The site on this target, a RelE/ParE family toxin from Flavobacterium, posed a mixed chemical problem: lysine-rich helices lay beside an exposed β-strand, so an antibody Fv had to accommodate positive charge, hydrophobic patches and backbone hydrogen bonds together. All structures and binding effects here were model predictions, not experimental findings.

Target: MEIVIIWSEFANSQLKVIFKYYKIEASLQTAKKITSEISKEVTKLKFHTDLGQKEELLTSKPEKYRYLVKGNYKIIYTFDENNNTIRIVDIFDCRQNPEKLTQSK

Starting Fv: VH: EVQLVESGPALVKPTQTLTLTCSFSGFSLSTTGIGVSWIRQPPGKALEWLALIIYYEGLTYITYSSSLKTRLTISKDTSKSQVVLTMTNMDPVDTATYYCARTYYDETLHVSFIDLWGRGTLVTVSS VL: QPVLTQPPSASGTPGQRVTISCSGSSSDFEDYDVSWYQQVPGTAPKLLIYGNNKRASGVPDRFSGSKSATSASLAISGLQSEDEADYYCAASFPRPSSPTVFGGGTKLTVL

Co-folded model of the target and the binder:
Amino acid sequence: MEIVIIWSEFANSQLKVIFKYYKIEASLQTAKKITSEISKEVTKLKFHTDLGQKEELLTSKPEKYRYLVKGNYKIIYTFDENNNTIRIVDIFDCRQNPEKLTQSK
Amino acid sequence: EVQLVESGPALVKPTQTLTLTCSFSGFSLSTTGIGVSWIRQPPGKALEWLALIIYYEGLTYITYSSSLKTRLTISKDTSKSQVVLTMTNMDPVDTATYYCARTYYDETLHVSFIDLWGRGTLVTVSS
Amino acid sequence: QPVLTQPPSASGTPGQRVTISCSGSSSDFEDYDVSWYQQVPGTAPKLLIYGNNKRASGVPDRFSGSKSATSASLAISGLQSEDEADYYCAASFPRPSSPTVFGGGTKLTVL
Repeated sequence: MEIVIIWSEFANSQLKVIFKYYKIEASLQTAKKITSEISKEVTKLKFHTDLGQKEELLTSKPEKYRYLVKGNYKIIYTFDENNNTIRIVDIFDCRQNPEKLTQSK
Repeated sequence: EVQLVESGPALVKPTQTLTLTCSFSGFSLSTTGIGVSWIRQPPGKALEWLALIIYYEGLTYITYSSSLKTRLTISKDTSKSQVVLTMTNMDPVDTATYYCARTYYDETLHVSFIDLWGRGTLVTVSS
Repeated sequence: QPVLTQPPSASGTPGQRVTISCSGSSSDFEDYDVSWYQQVPGTAPKLLIYGNNKRASGVPDRFSGSKSATSASLAISGLQSEDEADYYCAASFPRPSSPTVFGGGTKLTVL
């Protein structure tokens, strides 16, 4: 069964924040490249939905959160087995206070 | 050679579920960067984007209009060259011409656009 | 995501140059790429411009696009009677699964 990817509105907004950061600090082309690389990291899940590490800061939540790492960013996701759907729920900057991850969920 | 054709009911009653099928030829949803969007246009009004299903780097991505996402479901059957849109709880304000259209993401340029449109199908929602 | 505002109408005479504007409502409009579509009444839309300024295959070079931080423009030089149509700008974020936002459309009349 083919895996489907859906990005949450929050994850989309985080990606736009990252885009704006690199556009200002480097260039439009760099911003496009970096956000493309983050999006491509998600494609690694096509063979192994459990490839990401368990997100220990979110284990108290009913959802099973996992993450992939690209550069300074955690790509936080869940997998809905019943619908064969991966939901991208956050793109978290690891340089921030870890408590911000649990507050935004 | 490349074509998209919308099919479905011309008349739907309020509260019913609309199901539209996009049958396409001349391309595949197994090609990276290729997807199908649904767009609607109420008579005499502007275009409104509804949903996208796109194949990229070995995975299928789905995106819905934020305002309509609770009413929309999009799916594909790659072997039949079809995309299906379902819209629940139809209302007279949903009367529109519904288009399916090929959406392309150019990885080199990092741009997305709609490069080919179907001819559209008018759906009227009336009691 | 931005709200795209277009003038509801525009007009010109054959041979003239006309421009149609598309203003973005949000500070992040600069980060979006704009495409332009032509819709002859009673027909489906047709792609004219993508990536702000790139012409689609088969589109005459008298159609051109440009973009700034807050707006985009479609220019039509050497205006012809068959250019009478509705014109829509659209914006997408530069990623594979971006939603598309359409402007309200501009009806171009050739006098």

Residues are numbered sequentially along each chain, not by an antibody scheme.

## Candidate 1: histidine in CDR-H3

Heavy-chain His110→Leu replaced a ring resting against target Lys32. The mutation was predicted to strengthen the interaction, and this became the working design. Leucine kept Lys32 and added target Ser36, while heavy-chain Tyr56 picked up target Thr43. An aliphatic side chain probably suited the hydrocarbon stem of lysine better than a polar imidazole did.

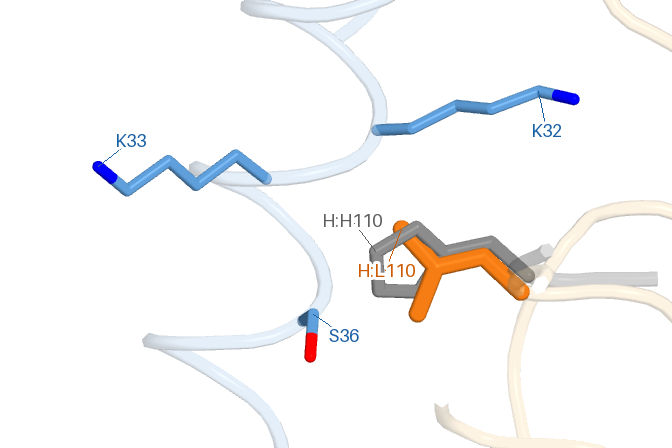
Heavy-chain His110→Leu near target Lys32 and Ser36, with the old side chain gray, the new one orange and target residues blue. The close-ups each come from a single predicted structure, whose polar contacts are dashed; some don't hold up in repeat predictions, and the text doesn't count them.

## Candidate 2: aspartate in CDR-L1

Light-chain Asp33→Glu lengthened an acid that formed a salt bridge with target Lys32. The computed verdict was a large loss. Glutamate found no stable partner, and light-chain Pro94 also lost Lys32. With charge unchanged, the extra methylene presumably put the carboxylate out of position.

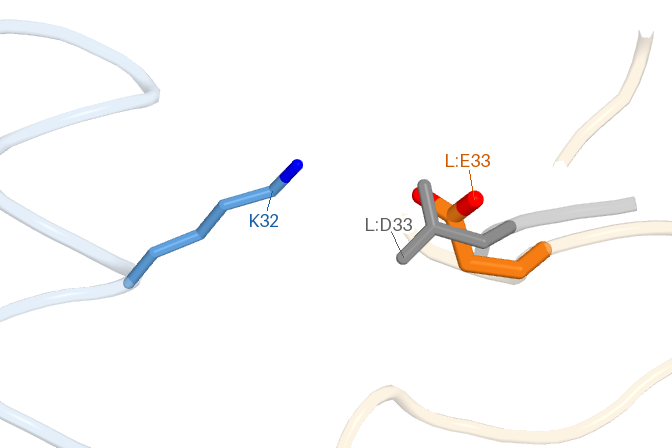
Light-chain Asp33→Glu beside target Lys32.

## Candidate 3: leucine in CDR-H2

Heavy-chain Leu59→Tyr altered a residue nestled among target Ile3, Ile5, Thr43 and Lys46. The Fv became a much weaker predicted binder. Tyrosine kept those neighbors, reached target Leu45 and hydrogen-bonded to the helix backbone, but heavy-chain Glu57 lost its backbone hydrogen bond to Lys46. The bulky ring may have displaced the loop, costing more than the new contacts repaid.

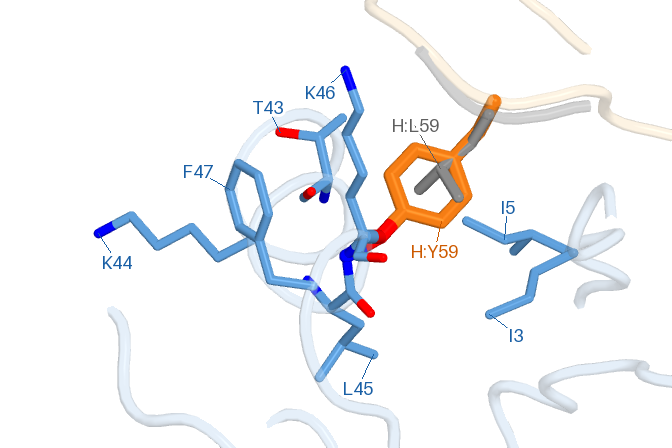
Heavy-chain Leu59→Tyr among target Ile3, Ile5, Thr43, Leu45 and Lys46.

## Candidate 4: CDR-H2 and CDR-L1 together

This candidate combined heavy-chain Gly58→Ala + light-chain Asp31→Glu. The glycine grazed target Lys46; the aspartate lay against target Phe19 and formed a salt bridge with target Lys23. The model suggested that the pair severely hindered recognition. Alanine leaned on Lys46, but heavy-chain Glu57 lost its backbone hydrogen bond there, and the new glutamate kept only Phe19. Either mutation could have been responsible.

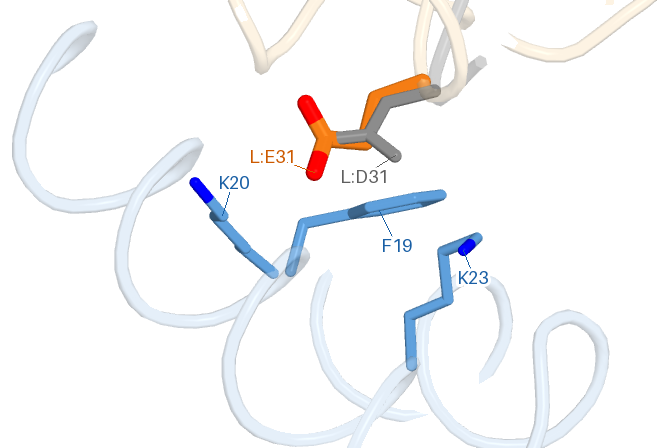
Light-chain Asp31→Glu near target Phe19, Lys20 and Lys23.

## Candidate 5: two peripheral positions

In heavy-chain Leu109→Val + light-chain Ser27→Arg, the leucine had no lasting target contact and the serine only brushed target Lys20. Predicted binding was weaker than in the working design. Valine just reached target Lys32, and arginine remained marginal at Lys20. Added positive charge near lysines might have hurt, but the contacts gave no clear explanation and the mutations were not separated.

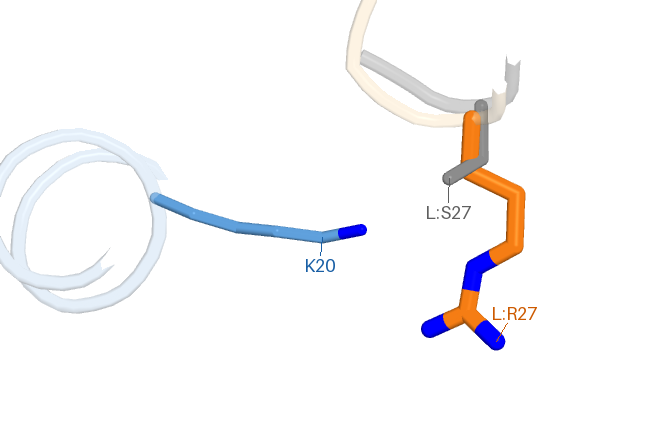
Light-chain Ser27→Arg beside target Lys20.

## Candidate 6: tyrosine in CDR-H2

Heavy-chain Tyr61→Phe removed the hydroxyl from a ring touching target Ile5. The modelled interaction was strengthened, and the mutation joined Leu110 in the working design. Phenylalanine contacted target Val42 and Thr43 as well as Ile5, and heavy-chain Tyr56 gained target Lys40. Without a hydroxyl needing water or a partner, the ring likely settled better between strand and helix.

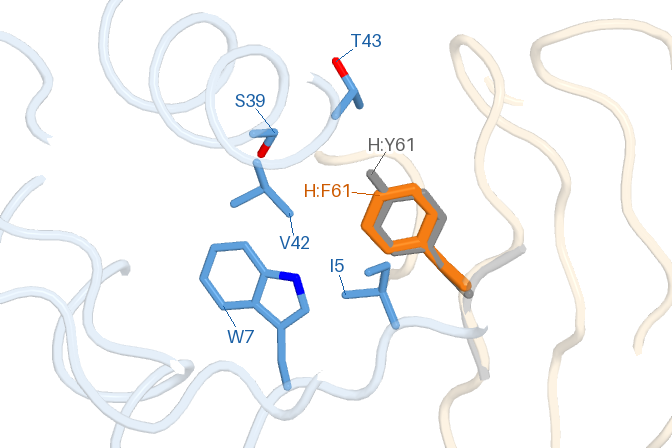
Heavy-chain Tyr61→Phe near target Ile5, Val42 and Thr43.

## Candidate 7: arginine in CDR-L3

Light-chain Arg95→Met replaced a residue that hydrogen-bonded to target Asn12 and touched target Leu15. The predicted effect was neutral, so arginine stayed. Methionine gave up the hydrogen bond and lay against target Trp7 and Leu15, suggesting that neither the charge nor that bond was essential.

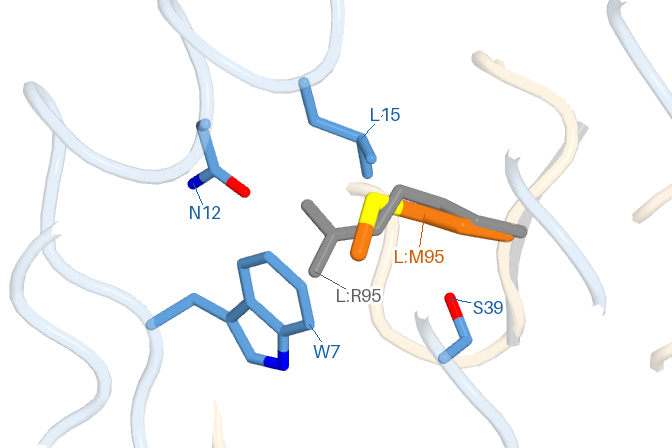
Light-chain Arg95→Met near target Trp7, Asn12 and Leu15.

## Candidate 8: serine in CDR-L3

Light-chain Ser97→Val changed a residue that skimmed target Trp7. The Fv was predicted to bind neither more tightly nor more weakly, and serine was kept. Valine also only skimmed the indole, probably burying too little surface to matter.

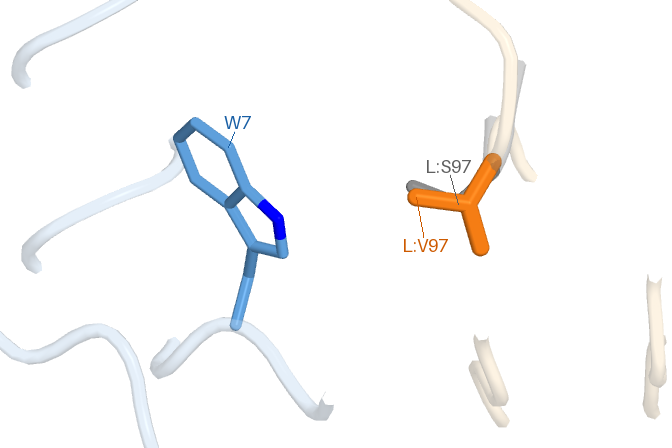
Light-chain Ser97→Val beside target Trp7.

## Candidate 9: tryptophan in CDR-H2

Heavy-chain Gly58→Trp placed a large ring where glycine had scarcely met target Lys46. The model indicated that recognition was badly impaired. Tryptophan pressed against Lys46, and heavy-chain Glu57 gained a salt bridge to target Lys40 but lost its backbone bond to Lys46. Heavy-chain Phe61 also left target Val42. The loop apparently rearranged to make room.

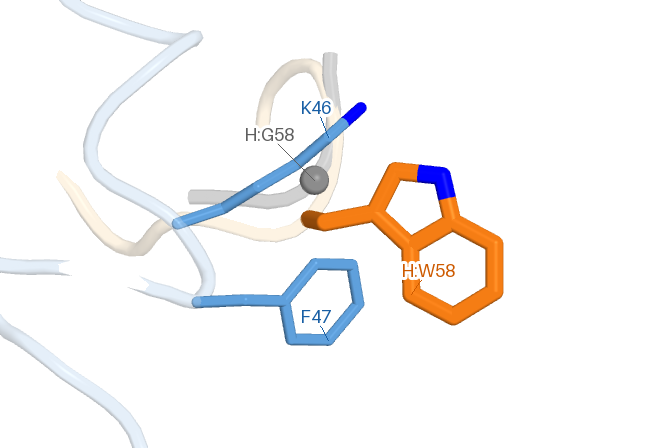
Heavy-chain Gly58→Trp near target Lys46 and Phe47.

## Candidate 10: tyrosine in CDR-L1

Light-chain Tyr32→Ala truncated a side chain hydrogen-bonded to target Lys16. Computed binding was far weaker than in the working design. Alanine made no persistent contact, light-chain Phe93 lost target Phe19, and heavy-chain Phe61 lost target Val42 and Thr43. Beyond its hydrogen bond, the tyrosine may have braced the neighboring loop.

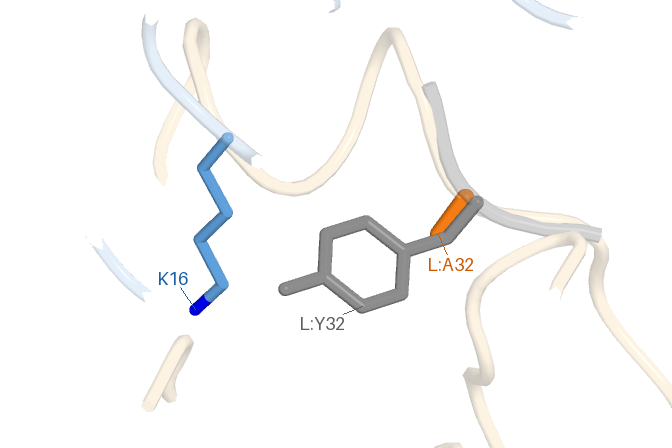
Light-chain Tyr32→Ala beside target Lys16.

## Candidate 11: an aliphatic side chain in CDR-H2

Heavy-chain Gly58→Leu returned to the glycine at the edge of target Lys46. The mutation was predicted to undermine the interaction heavily. Leucine contacted Lys46 and heavy-chain Glu57 formed a salt bridge with it, yet heavy-chain Phe61 lost target Val42 and Thr43. Taken with tryptophan, and less cleanly alanine, this suggested that the loop needed glycine's small size or backbone freedom.

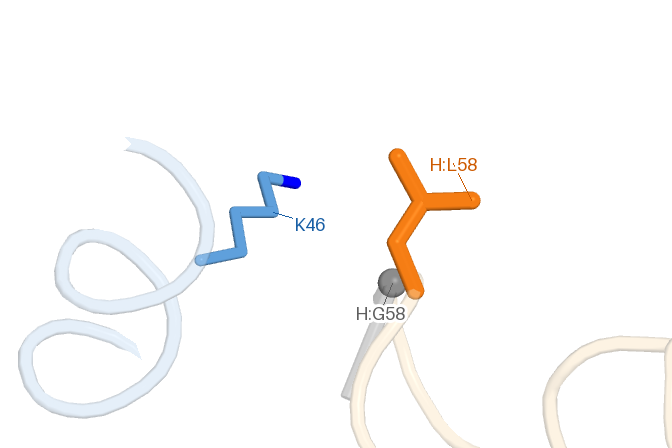
Heavy-chain Gly58→Leu beside target Lys46.

## Candidate 12: tyrosine in CDR-H3

Heavy-chain Tyr105→Met replaced a ring in slight contact with target Ser36. The model returned a large loss. Methionine held no target contact, and although CDR-H2 gained contacts near the target's N-terminus, heavy-chain Glu107 lost its salt bridge to target Lys40 and heavy-chain Ser66 its hydrogen bond to target Glu9. The ring perhaps supported CDR-H3, since its own contact hardly explained the drop.

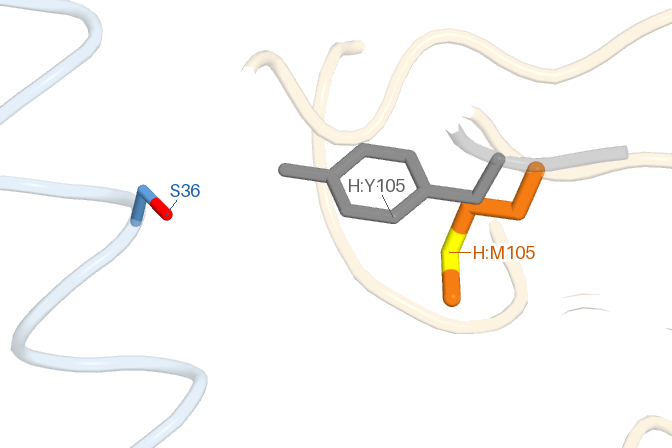
Heavy-chain Tyr105→Met beside target Ser36.

## Candidate 13: an amide in CDR-L3

Light-chain Arg95→Asn shortened the residue that engaged target Asn12 and Leu15. Expected affinity was about the same, and arginine remained. Asparagine only brushed those residues and target Ser39, while light-chain Phe93 picked up Leu15. As with methionine, the position appeared tolerant.

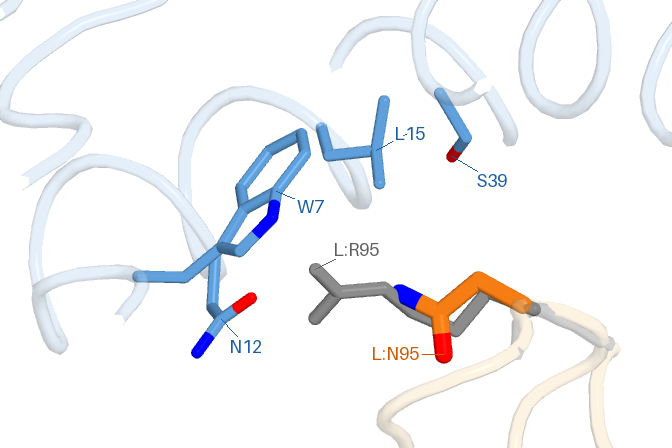
Light-chain Arg95→Asn near target Asn12, Leu15 and Ser39.

## Candidate 14: phenylalanine in CDR-L3

Light-chain Phe93→Gln swapped out a ring lying against target Lys16 and Phe19. The model suggested that recognition suffered greatly. It could not place this complex reliably, so the new contacts were unknown. A polar amide was plausibly a poor substitute against an aromatic ring and a lysine stem.

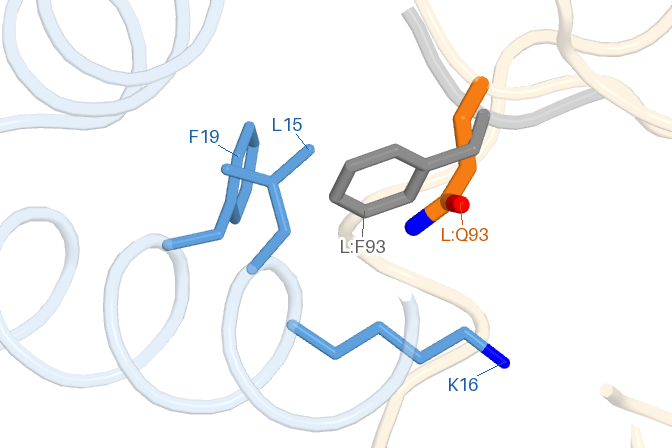
Light-chain Phe93→Gln near target Leu15, Lys16 and Phe19.

## Candidate 15: two heavy-chain leucines

Heavy-chain Leu59→Met + Leu110→Ile changed one leucine touching target Ile5, Thr43 and Lys46, and another that by then touched only target Lys32. Predicted binding was stronger than in the working design, and both mutations were carried forward. Methionine kept the same neighbors, and isoleucine reached Lys32 and target Ser36. Heavy-chain Glu57 gained target Lys40, and heavy-chain Ile62 gained target Ile6. The reshaped aliphatic side chains may have fitted more closely, though neither could be credited alone.

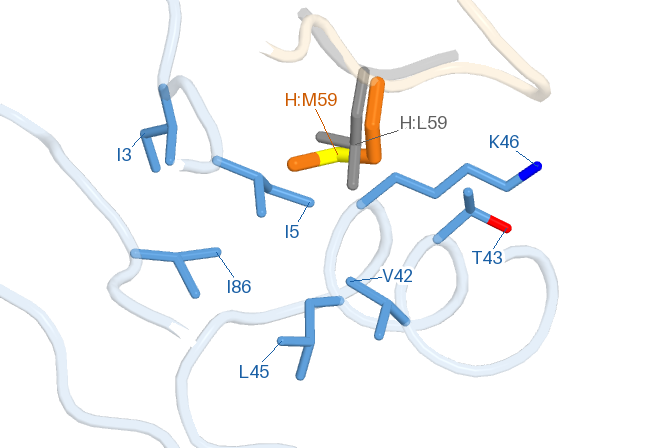
Heavy-chain Leu59→Met among target Ile5, Thr43 and Lys46.

## Candidate 16: glutamate in CDR-L1

Light-chain Glu30→Tyr removed a salt bridge to target Lys23. The modelled interaction was essentially preserved, and glutamate was retained. Tyrosine lay against Lys23 and target Leu28, so nonpolar contact seemingly offset the lost charge pair.

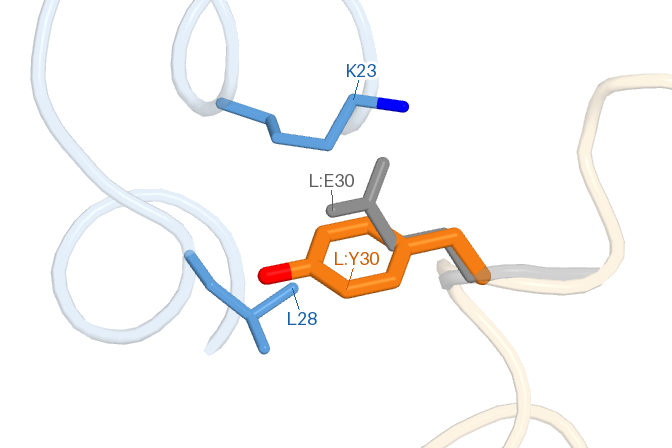
Light-chain Glu30→Tyr near target Lys23 and Leu28.

## The resulting design and what the target favored

Candidate 15 was the best overall, carrying heavy-chain Leu59→Met + Tyr61→Phe + His110→Ile. Its predicted binding was far better than that of the starting Fv, and its interface was modelled with confidence.

Final Fv: VH: EVQLVESGPALVKPTQTLTLTCSFSGFSLSTTGIGVSWIRQPPGKALEWLALIIYYEGMTFITYSSSLKTRLTISKDTSKSQVVLTMTNMDPVDTATYYCARTYYDETLIVSFIDLWGRGTLVTVSS VL: QPVLTQPPSASGTPGQRVTISCSGSSSDFEDYDVSWYQQVPGTAPKLLIYGNNKRASGVPDRFSGSKSATSASLAISGLQSEDEADYYCAASFPRPSSPTVFGGGTKLTVL

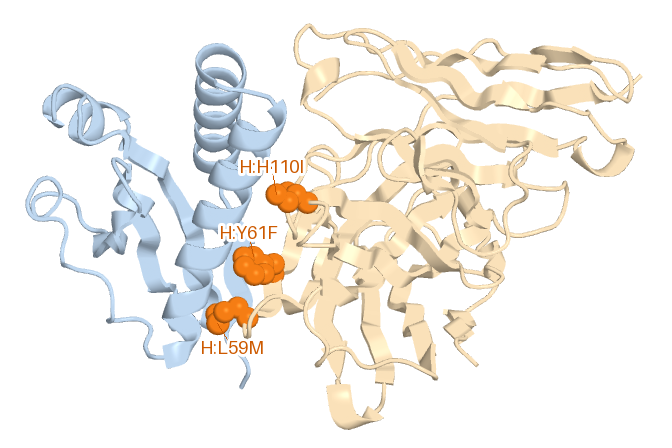
The final complex, with the target pale blue, the Fv pale orange and side chains differing from the start as orange spheres.

The predictions favored nonpolar side chains of the right size: heavy-chain Met59 and Phe61 against target Ile5 and Thr43, an aliphatic residue at heavy-chain 110 against target Lys32 and Ser36, and light-chain Phe93 against target Lys16 and Phe19. Heavy-chain Thr60 and Ile62 paired with the target strand through backbone hydrogen bonds to Ile5.

Around this core, the favored design met target lysines with acids: light-chain Asp33 at Lys32, light-chain Asp31 at Lys23 and heavy-chain Glu107 at Lys40. The predictions also favored keeping light-chain Tyr32, bonded to target Lys16, and heavy-chain Tyr105, bonded to target Ser36 in the final model. Light-chain positions 30, 95 and 97 tolerated the substitutions tried.

The changes to avoid, by these predictions, were adding a side chain at heavy-chain Gly58, putting tyrosine at heavy-chain 59, lengthening light-chain Asp33, and removing the rings of light-chain Tyr32, light-chain Phe93 or heavy-chain Tyr105. Extra contacts at a mutated position did not help when neighboring residues lost their hold.